Q: The target is a late competence development ComFB family protein from an unclassified Pseudoalteromonas, possibly just one domain of it.

Target sequence: MSFYDDVHNYYEKLVTEEVIRQQLHQMYDSNLLADLCCTALNQLPPRYIRSDVDMAFYLSINEAEQMQNRAAAAIEVARSLISQRGTDAEYRQTPR

Starting nanobody, numbered sequentially along the chain: EVQLVESGGGLVQAGGSLRLSCVASGIIRHLYFMAWYRQPPGNERDWVATITDSIKDYADSVKGRFTVSRDNAKNTLYLQMNSLEPEDTATYYCWDLMYNIWGQGTLVTVSS

Here is the predicted structure of the unmutated complex.
């Protein structure tokens, strides 16, 4: 069985794509990226799918846009929360 | 348990090519965001390339020479490195964002 047959949260795809769209992978080190994504996912209602399911069969154009907008907003909340913890001075591209 | 294992490193002359592989095992979920990093001798680890389902991005120093790709059916991430330069000498690591895990690395040495 492929591990892509398992149930997973579609917002993981949307959040990680937003990270690269905003070029955050170039700004934050690996630990901060992981913290950012965890924080963003906790702002979102889960949307579970099976790995082999094409979301295009289940989402209207309007729903897909709304989910992407929610993911982008969750990233902005996460960036704000991380900045409040004073980690800006410690930003690095050093892997951990 | 989830593990990443790199391979394909070695000694190559400047101008040459290598293809690195990173095999993921024990994975129980889709890997939406993976990356290659490298650590030159005596230096810190630097970002090289990132791949998601739909987007690839590269550090400026490798654009046009390196290509990241993956085969989801084989749980394998690749880095094709062309036109290698001595400055590309480093240990290359693969990384997955959602698990926040690293492989043990594979050494690439580019001689002039």

A: Every structure and every effect on binding described here comes from computation rather than experiment.

Q: If we swap in F33L, in CDR1, is the binder predicted to hold the target any differently?

A: Not really, so the starting design stays. Leucine covers the same largely nonpolar patch as Phe33, the target's Thr16, Val19 and Ile20, and the binder's Thr50 gains a contact with target His25. This spot seems not to need an aromatic ring.

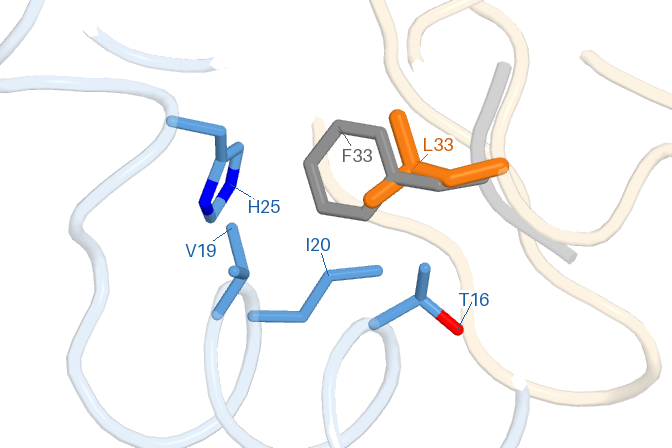
F33L beside target Thr16, Val19, Ile20 and His25, with the old side chain gray, the new one orange and target residues blue. These views use one predicted model apiece and draw its polar contacts as dashes; the discussion ignores those that don't recur across predictions.

Q: True or false: I27F in CDR1 with D57L in CDR2 would cost predicted binding.

A: True, a great deal. Binder Ile27 rests against target Phe3, and binder Asp57 hydrogen-bonds to target His25 and Gln26, which a leucine side chain cannot do. The variant has no reliably modelled placement, and this trial cannot separate the two mutations.

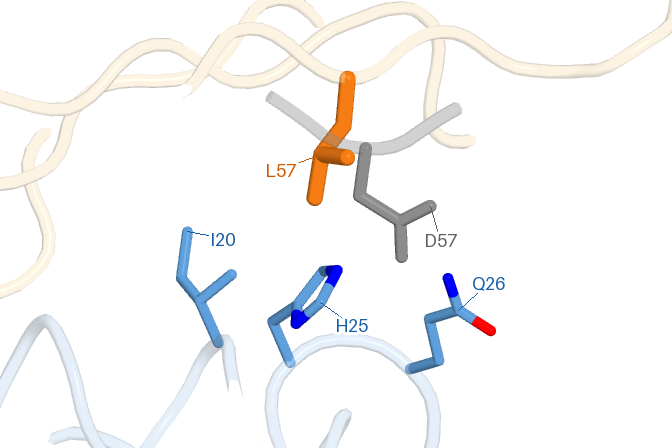
D57L with target Ile20, His25 and Gln26.

Q: Is predicted binding increased, decreased or unchanged by T50S in CDR2 with L97R in CDR3?

A: Sharply decreased, with no dependable bound structure. Binder Thr50 touches target Ile20, while binder Leu97 lies against the helical Leu33, Ala34 and Cys37. A long, charged arginine plausibly suits that nonpolar surface poorly, though the methyl group lost at position 50 may also matter.

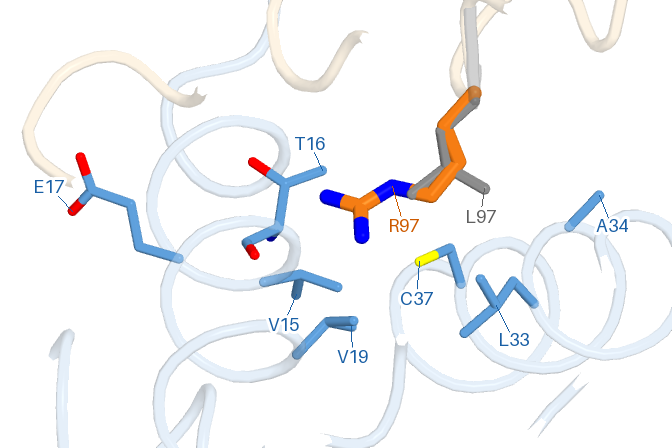
L97R, overlaid on the earlier design's pose, with target Val15, Thr16, Glu17, Val19, Leu33, Ala34 and Cys37.

Q: Would you keep or drop I27L with D57Y?

A: Drop it; predicted binding suffers badly, and the model cannot settle on how the variant sits. Leucine is a mild change for the side chain next to target Phe3, whereas tyrosine replaces the small, charged partner of target His25 and Gln26 with a bulky ring. That casts suspicion on position 57 without isolating it.

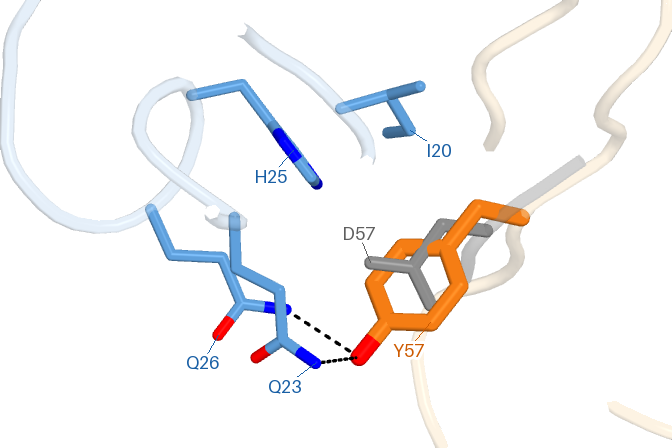
D57Y with target Ile20, Gln23, His25 and Gln26.

Q: How would you characterise the outcome of S54Y, in CDR2?

A: Heavily impaired binding is predicted. Serine's hydrogen bond to target Glu17 gives way to a ring leaning on target Lys13, and the binder's Tyr32 loses its hydrogen bond to target His8. The ring may be too bulky here, disturbing the fit beyond its own loop.

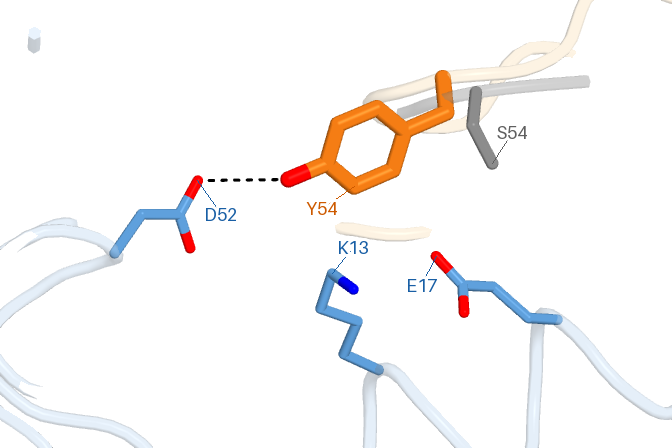
S54Y with target Lys13, Glu17 and Asp52.

Q: Does L97H retain less predicted affinity than the best design so far?

A: Yes, far less. With histidine replacing the leucine that meets target Leu33, Ala34 and Cys37, no convincing complex emerges. This mutation comes alone, so position 97 itself is sensitive, probably because a flat, polar ring fits that greasy patch poorly.

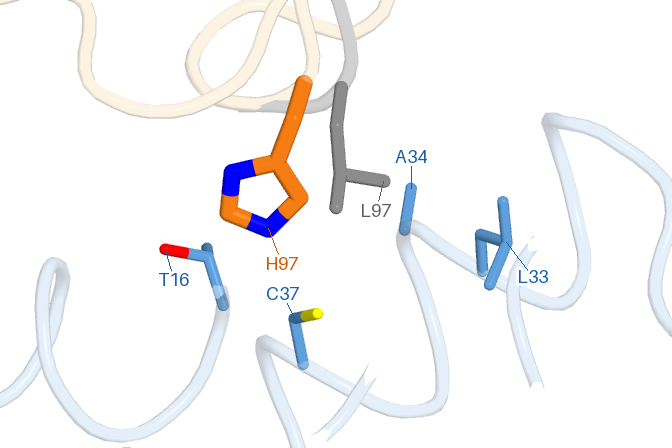
L97H with target Thr16, Leu33, Ala34 and Cys37.

Q: Does swapping in T52A, in CDR2, alter the binder's predicted hold?

A: Not really. Alanine still touches target Ile20, as threonine does. The binder's Ser54 loses its hydrogen bond to target Glu17, while its Phe33 reaches target Leu33. A smaller side chain apparently suffices, and that serine bond looks dispensable, so its loss alone is unlikely to explain S54Y.

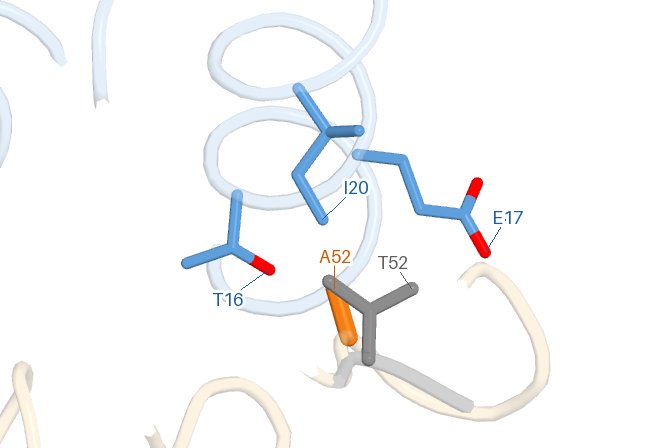
T52A with target Thr16, Glu17 and Ile20.

Q: True or false: Y32E, in CDR1, would cost predicted binding.

A: False; it stays about level. Tyr32 hydrogen-bonds to target His8 and lies against His8, Glu12, Lys13 and Thr16, of which glutamate keeps only Lys13. The binder's Met98 gains target Leu41, and its Thr50 shifts from target Ile20 to His25. Those adjustments might compensate, but the contacts don't clearly explain the tolerance.

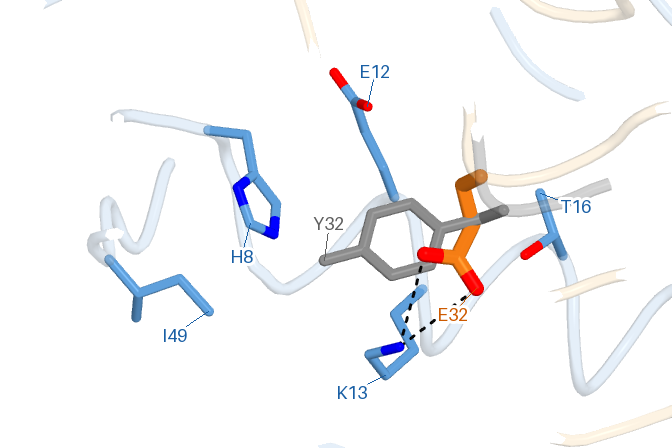
Y32E with target His8, Glu12, Lys13, Thr16 and Ile49.

Q: Classify the predicted effect of D53I, in CDR2, on binding.

A: Essentially unchanged. Aspartate's salt bridge with target Lys13 becomes a nonpolar contact with the same residue, and the binder's His30 gains a hydrogen bond to target Asp6. Lysine has a hydrocarbon stem as well as a charged tip, which may let it accept either partner.

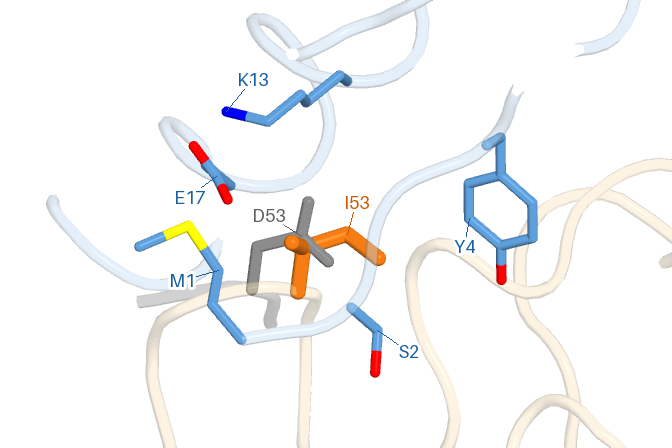
D53I with target Met1, Ser2, Tyr4, Lys13 and Glu17.

Q: Keep or drop D57L with L97T?

A: Drop it; binding is predicted to fall steeply, and the variant's position on the target is uncertain. It gives up the side chain that hydrogen-bonds to target His25 and Gln26, and puts a shorter, more polar one where leucine meets target Leu33, Ala34 and Cys37. Either could be responsible.

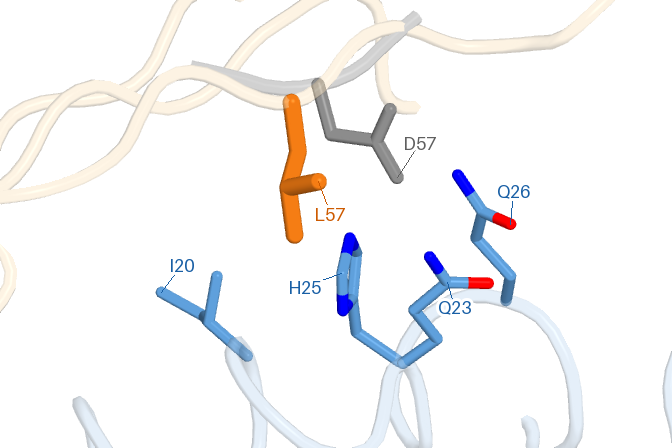
D57L with target Ile20, Gln23, His25 and Gln26.

Q: What is the binding outcome of D53G?

A: Severely impaired, by prediction, with no trustworthy bound arrangement. The salt bridge to target Lys13 cannot form, but isoleucine manages without it too. More likely, glycine leaves nothing to touch the lysine or makes CDR2 too flexible.

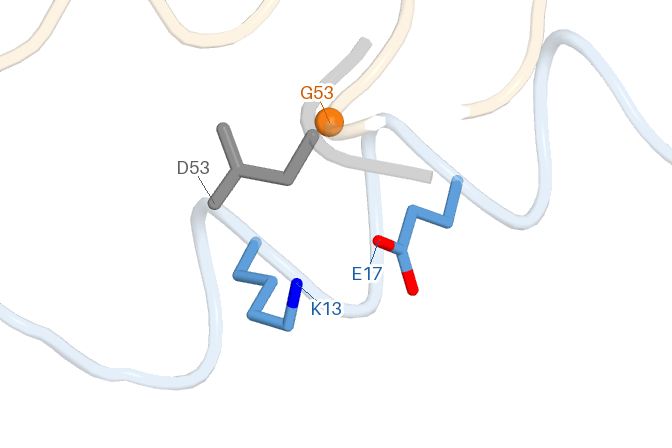
D53G, overlaid on the earlier design's pose, with target Lys13 and Glu17.

Q: Is T52I expected to retain less affinity than the best design so far?

A: Yes, plainly less, despite touching more of the target. Isoleucine reaches Thr16 and Glu17 as well as Ile20. The binder's Ser54 loses its bond to Glu17, as it does with alanine at no evident cost, but now the binder's Asp53 also lies near that glutamate. Crowding and charge repulsion may be the difference.

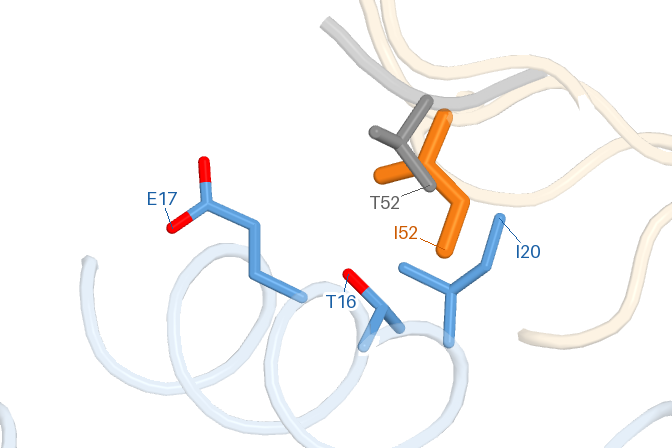
T52I with target Thr16, Glu17 and Ile20.

Q: With N100H in CDR3, does the binder hold on any differently?

A: Yes, it is predicted to hold on better, and this becomes the best design so far. Asn100 hydrogen-bonds to target Asn31 and touches Ala34. Histidine keeps both and also lies against target Ser30 and Asn31. Its ring seems to cover more of this helical surface without giving up the polar pairing.

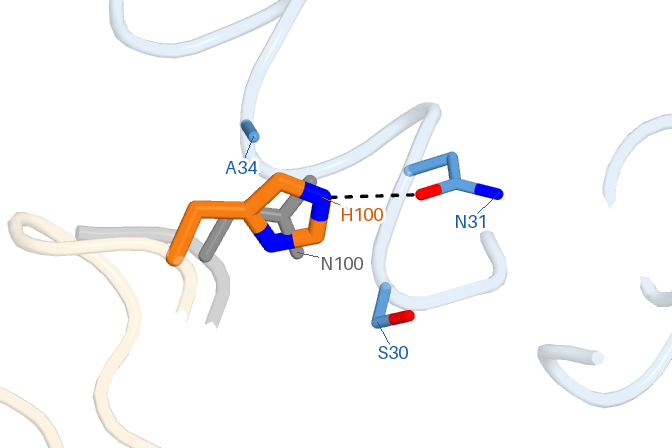
N100H with target Ser30, Asn31 and Ala34.

Q: True or false: adding F33M to that design would cost predicted binding.

A: False; binding is roughly retained, and the mutation is not carried forward. In this background Phe33 meets target Thr16, Val19 and His25, and so does methionine, another sizeable hydrophobic residue. The binder's Thr50 moves from target Ile20 to His25, and its Asp53 and Ser54 lose their links to target Lys13 and Glu17, with little net effect.

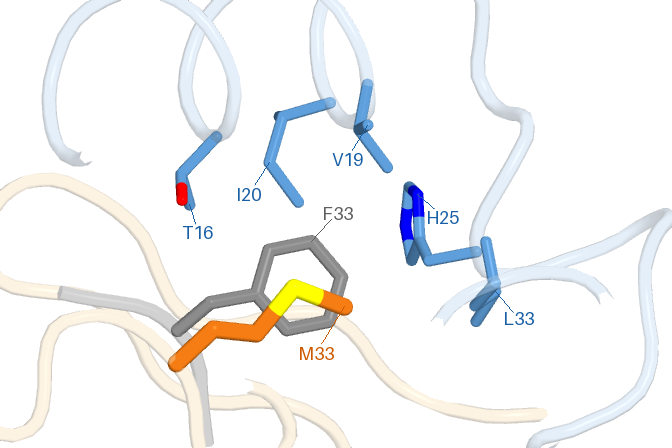
F33M with target Thr16, Val19, Ile20, His25 and Leu33.

Q: Do I27F and Y32W together increase, decrease or preserve predicted binding?

A: They leave it about the same, so neither is adopted. Binder position 27 has no consistent target contact here, before or after. Trp32 keeps tyrosine's contacts with target His8, Glu12 and Lys13, adds Thr16, and hydrogen-bonds to Glu12 instead of His8. The binder's His30 gains target His8, but its Arg29 loses a salt bridge to Glu12, so the exchanges may cancel.

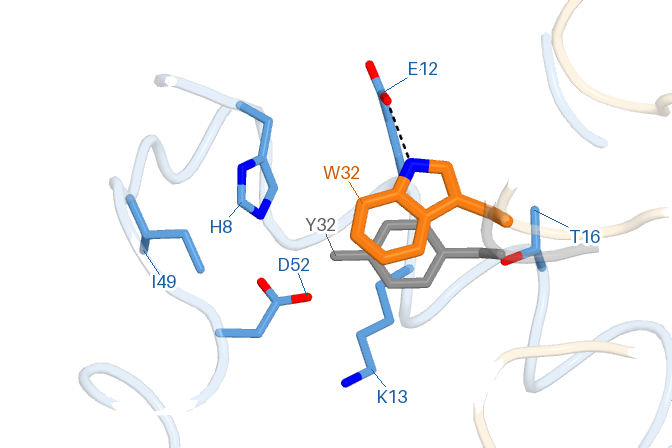
Y32W with target His8, Glu12, Lys13, Thr16, Ile49 and Asp52.

Q: Would you keep L97E or drop it?

A: Drop it; predicted binding is much weaker, and no clear docking is found. Target Leu33, Ala34 and Cys37 offer no positive charge to offset burying a carboxylate. Together with L97H, this suggests the patch wants a nonpolar partner.

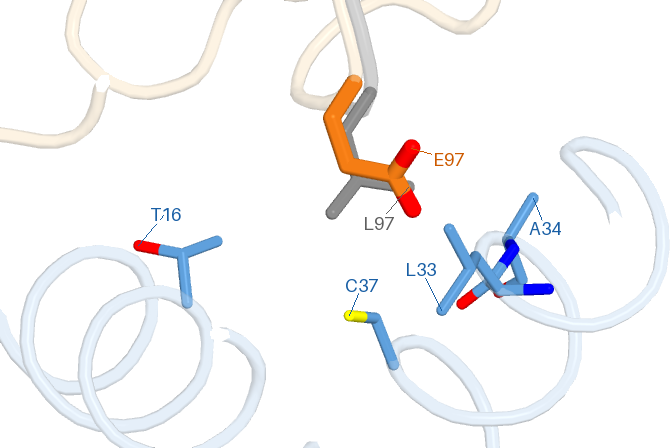
L97E, overlaid on the earlier design's pose, with target Thr16, Leu33, Ala34 and Cys37.

Q: Characterise the outcome of S54E with I55L, both in CDR2.

A: Improved binding is predicted, and both join N100H in the best design so far. Where serine hydrogen-bonds to target Glu17, glutamate forms salt bridges with target Lys13 and Arg21, and has a backbone hydrogen bond with Glu17. Leu55 keeps isoleucine's contact with target Ile20 and adds Arg21, while the binder's Tyr32 gains a hydrogen bond to target Asp52.

Like charges also come close: binder Glu54 to target Glu17, and binder Asp53 to target Glu17 and Asp52. The gains presumably outweigh this, though neither mutation can be credited alone.

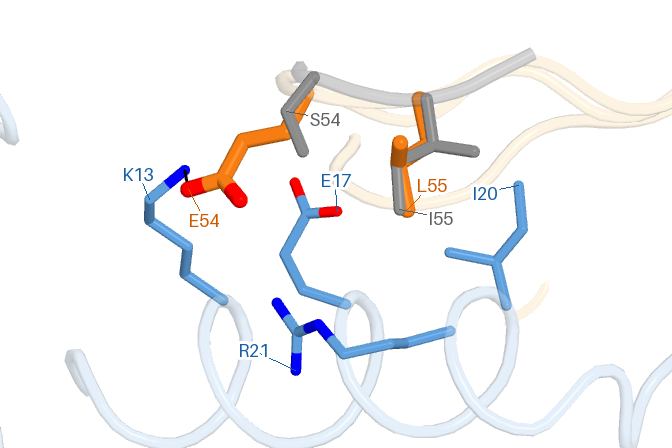
S54E and I55L with target Lys13, Glu17, Ile20 and Arg21.

Q: Does D57L alone retain less predicted affinity than the best design so far?

A: Yes, much less, with no credible bound model, so it is left out. Binder Asp57 touches target Ile20 and His25 and hydrogen-bonds to His25 and Gln26. Leucine is similar in size but cannot make those bonds, which points to polarity as the need. This mutation could also account for the losses in the earlier pairs containing it.

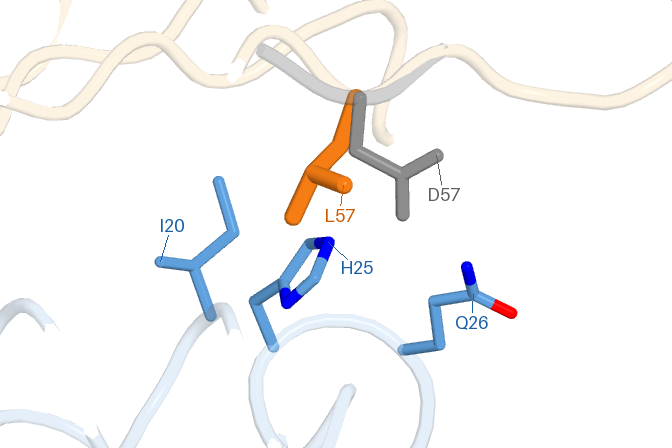
D57L, overlaid on the earlier design's pose, with target Ile20, His25 and Gln26.

Q: Which design is best overall?

A: The one carrying S54E, I55L and N100H. It is predicted to bind far better than the start, with a confidently modelled interface.

Its sequence: EVQLVESGGGLVQAGGSLRLSCVASGIIRHLYFMAWYRQPPGNERDWVATITDELKDYADSVKGRFTVSRDNAKNTLYLQMNSLEPEDTATYYCWDLMYHIWGQGTLVTVSS

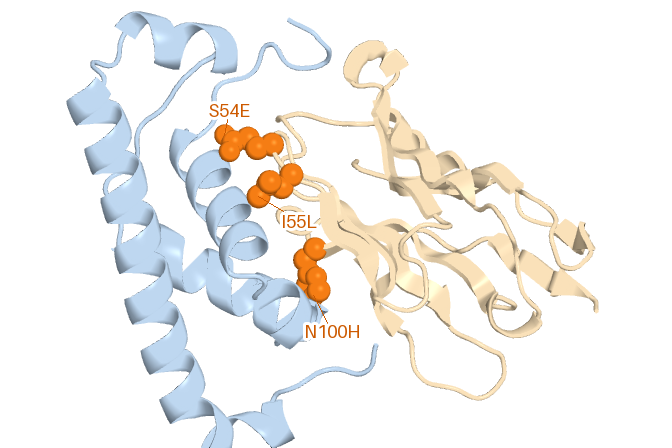
The whole final complex, with the target pale blue, the binder pale orange and side chains that differ from the start as orange spheres.

Q: What does this target want from a binder?

A: The predictions favor two anchors on the binder: a nonpolar leucine at 97 against target Leu33, Ala34 and Cys37, and an aspartate at 57 hydrogen-bonding to target His25 and Gln26. They also favor histidine at 100, covering target Ser30, Asn31 and Ala34, and the pair Glu54 and Leu55, which engages target Lys13, Ile20 and Arg21.

Around the target's Thr16, Val19 and Ile20, they accept phenylalanine, leucine or methionine at binder position 33, and prefer a small residue at 52. Position 53 takes aspartate or isoleucine beside target Lys13, and position 32 is permissive despite its broad contact.

They argue against polar or charged residues at 97, replacing Asp57 with leucine or probably tyrosine, isoleucine at 52, glycine at 53 and tyrosine at 54.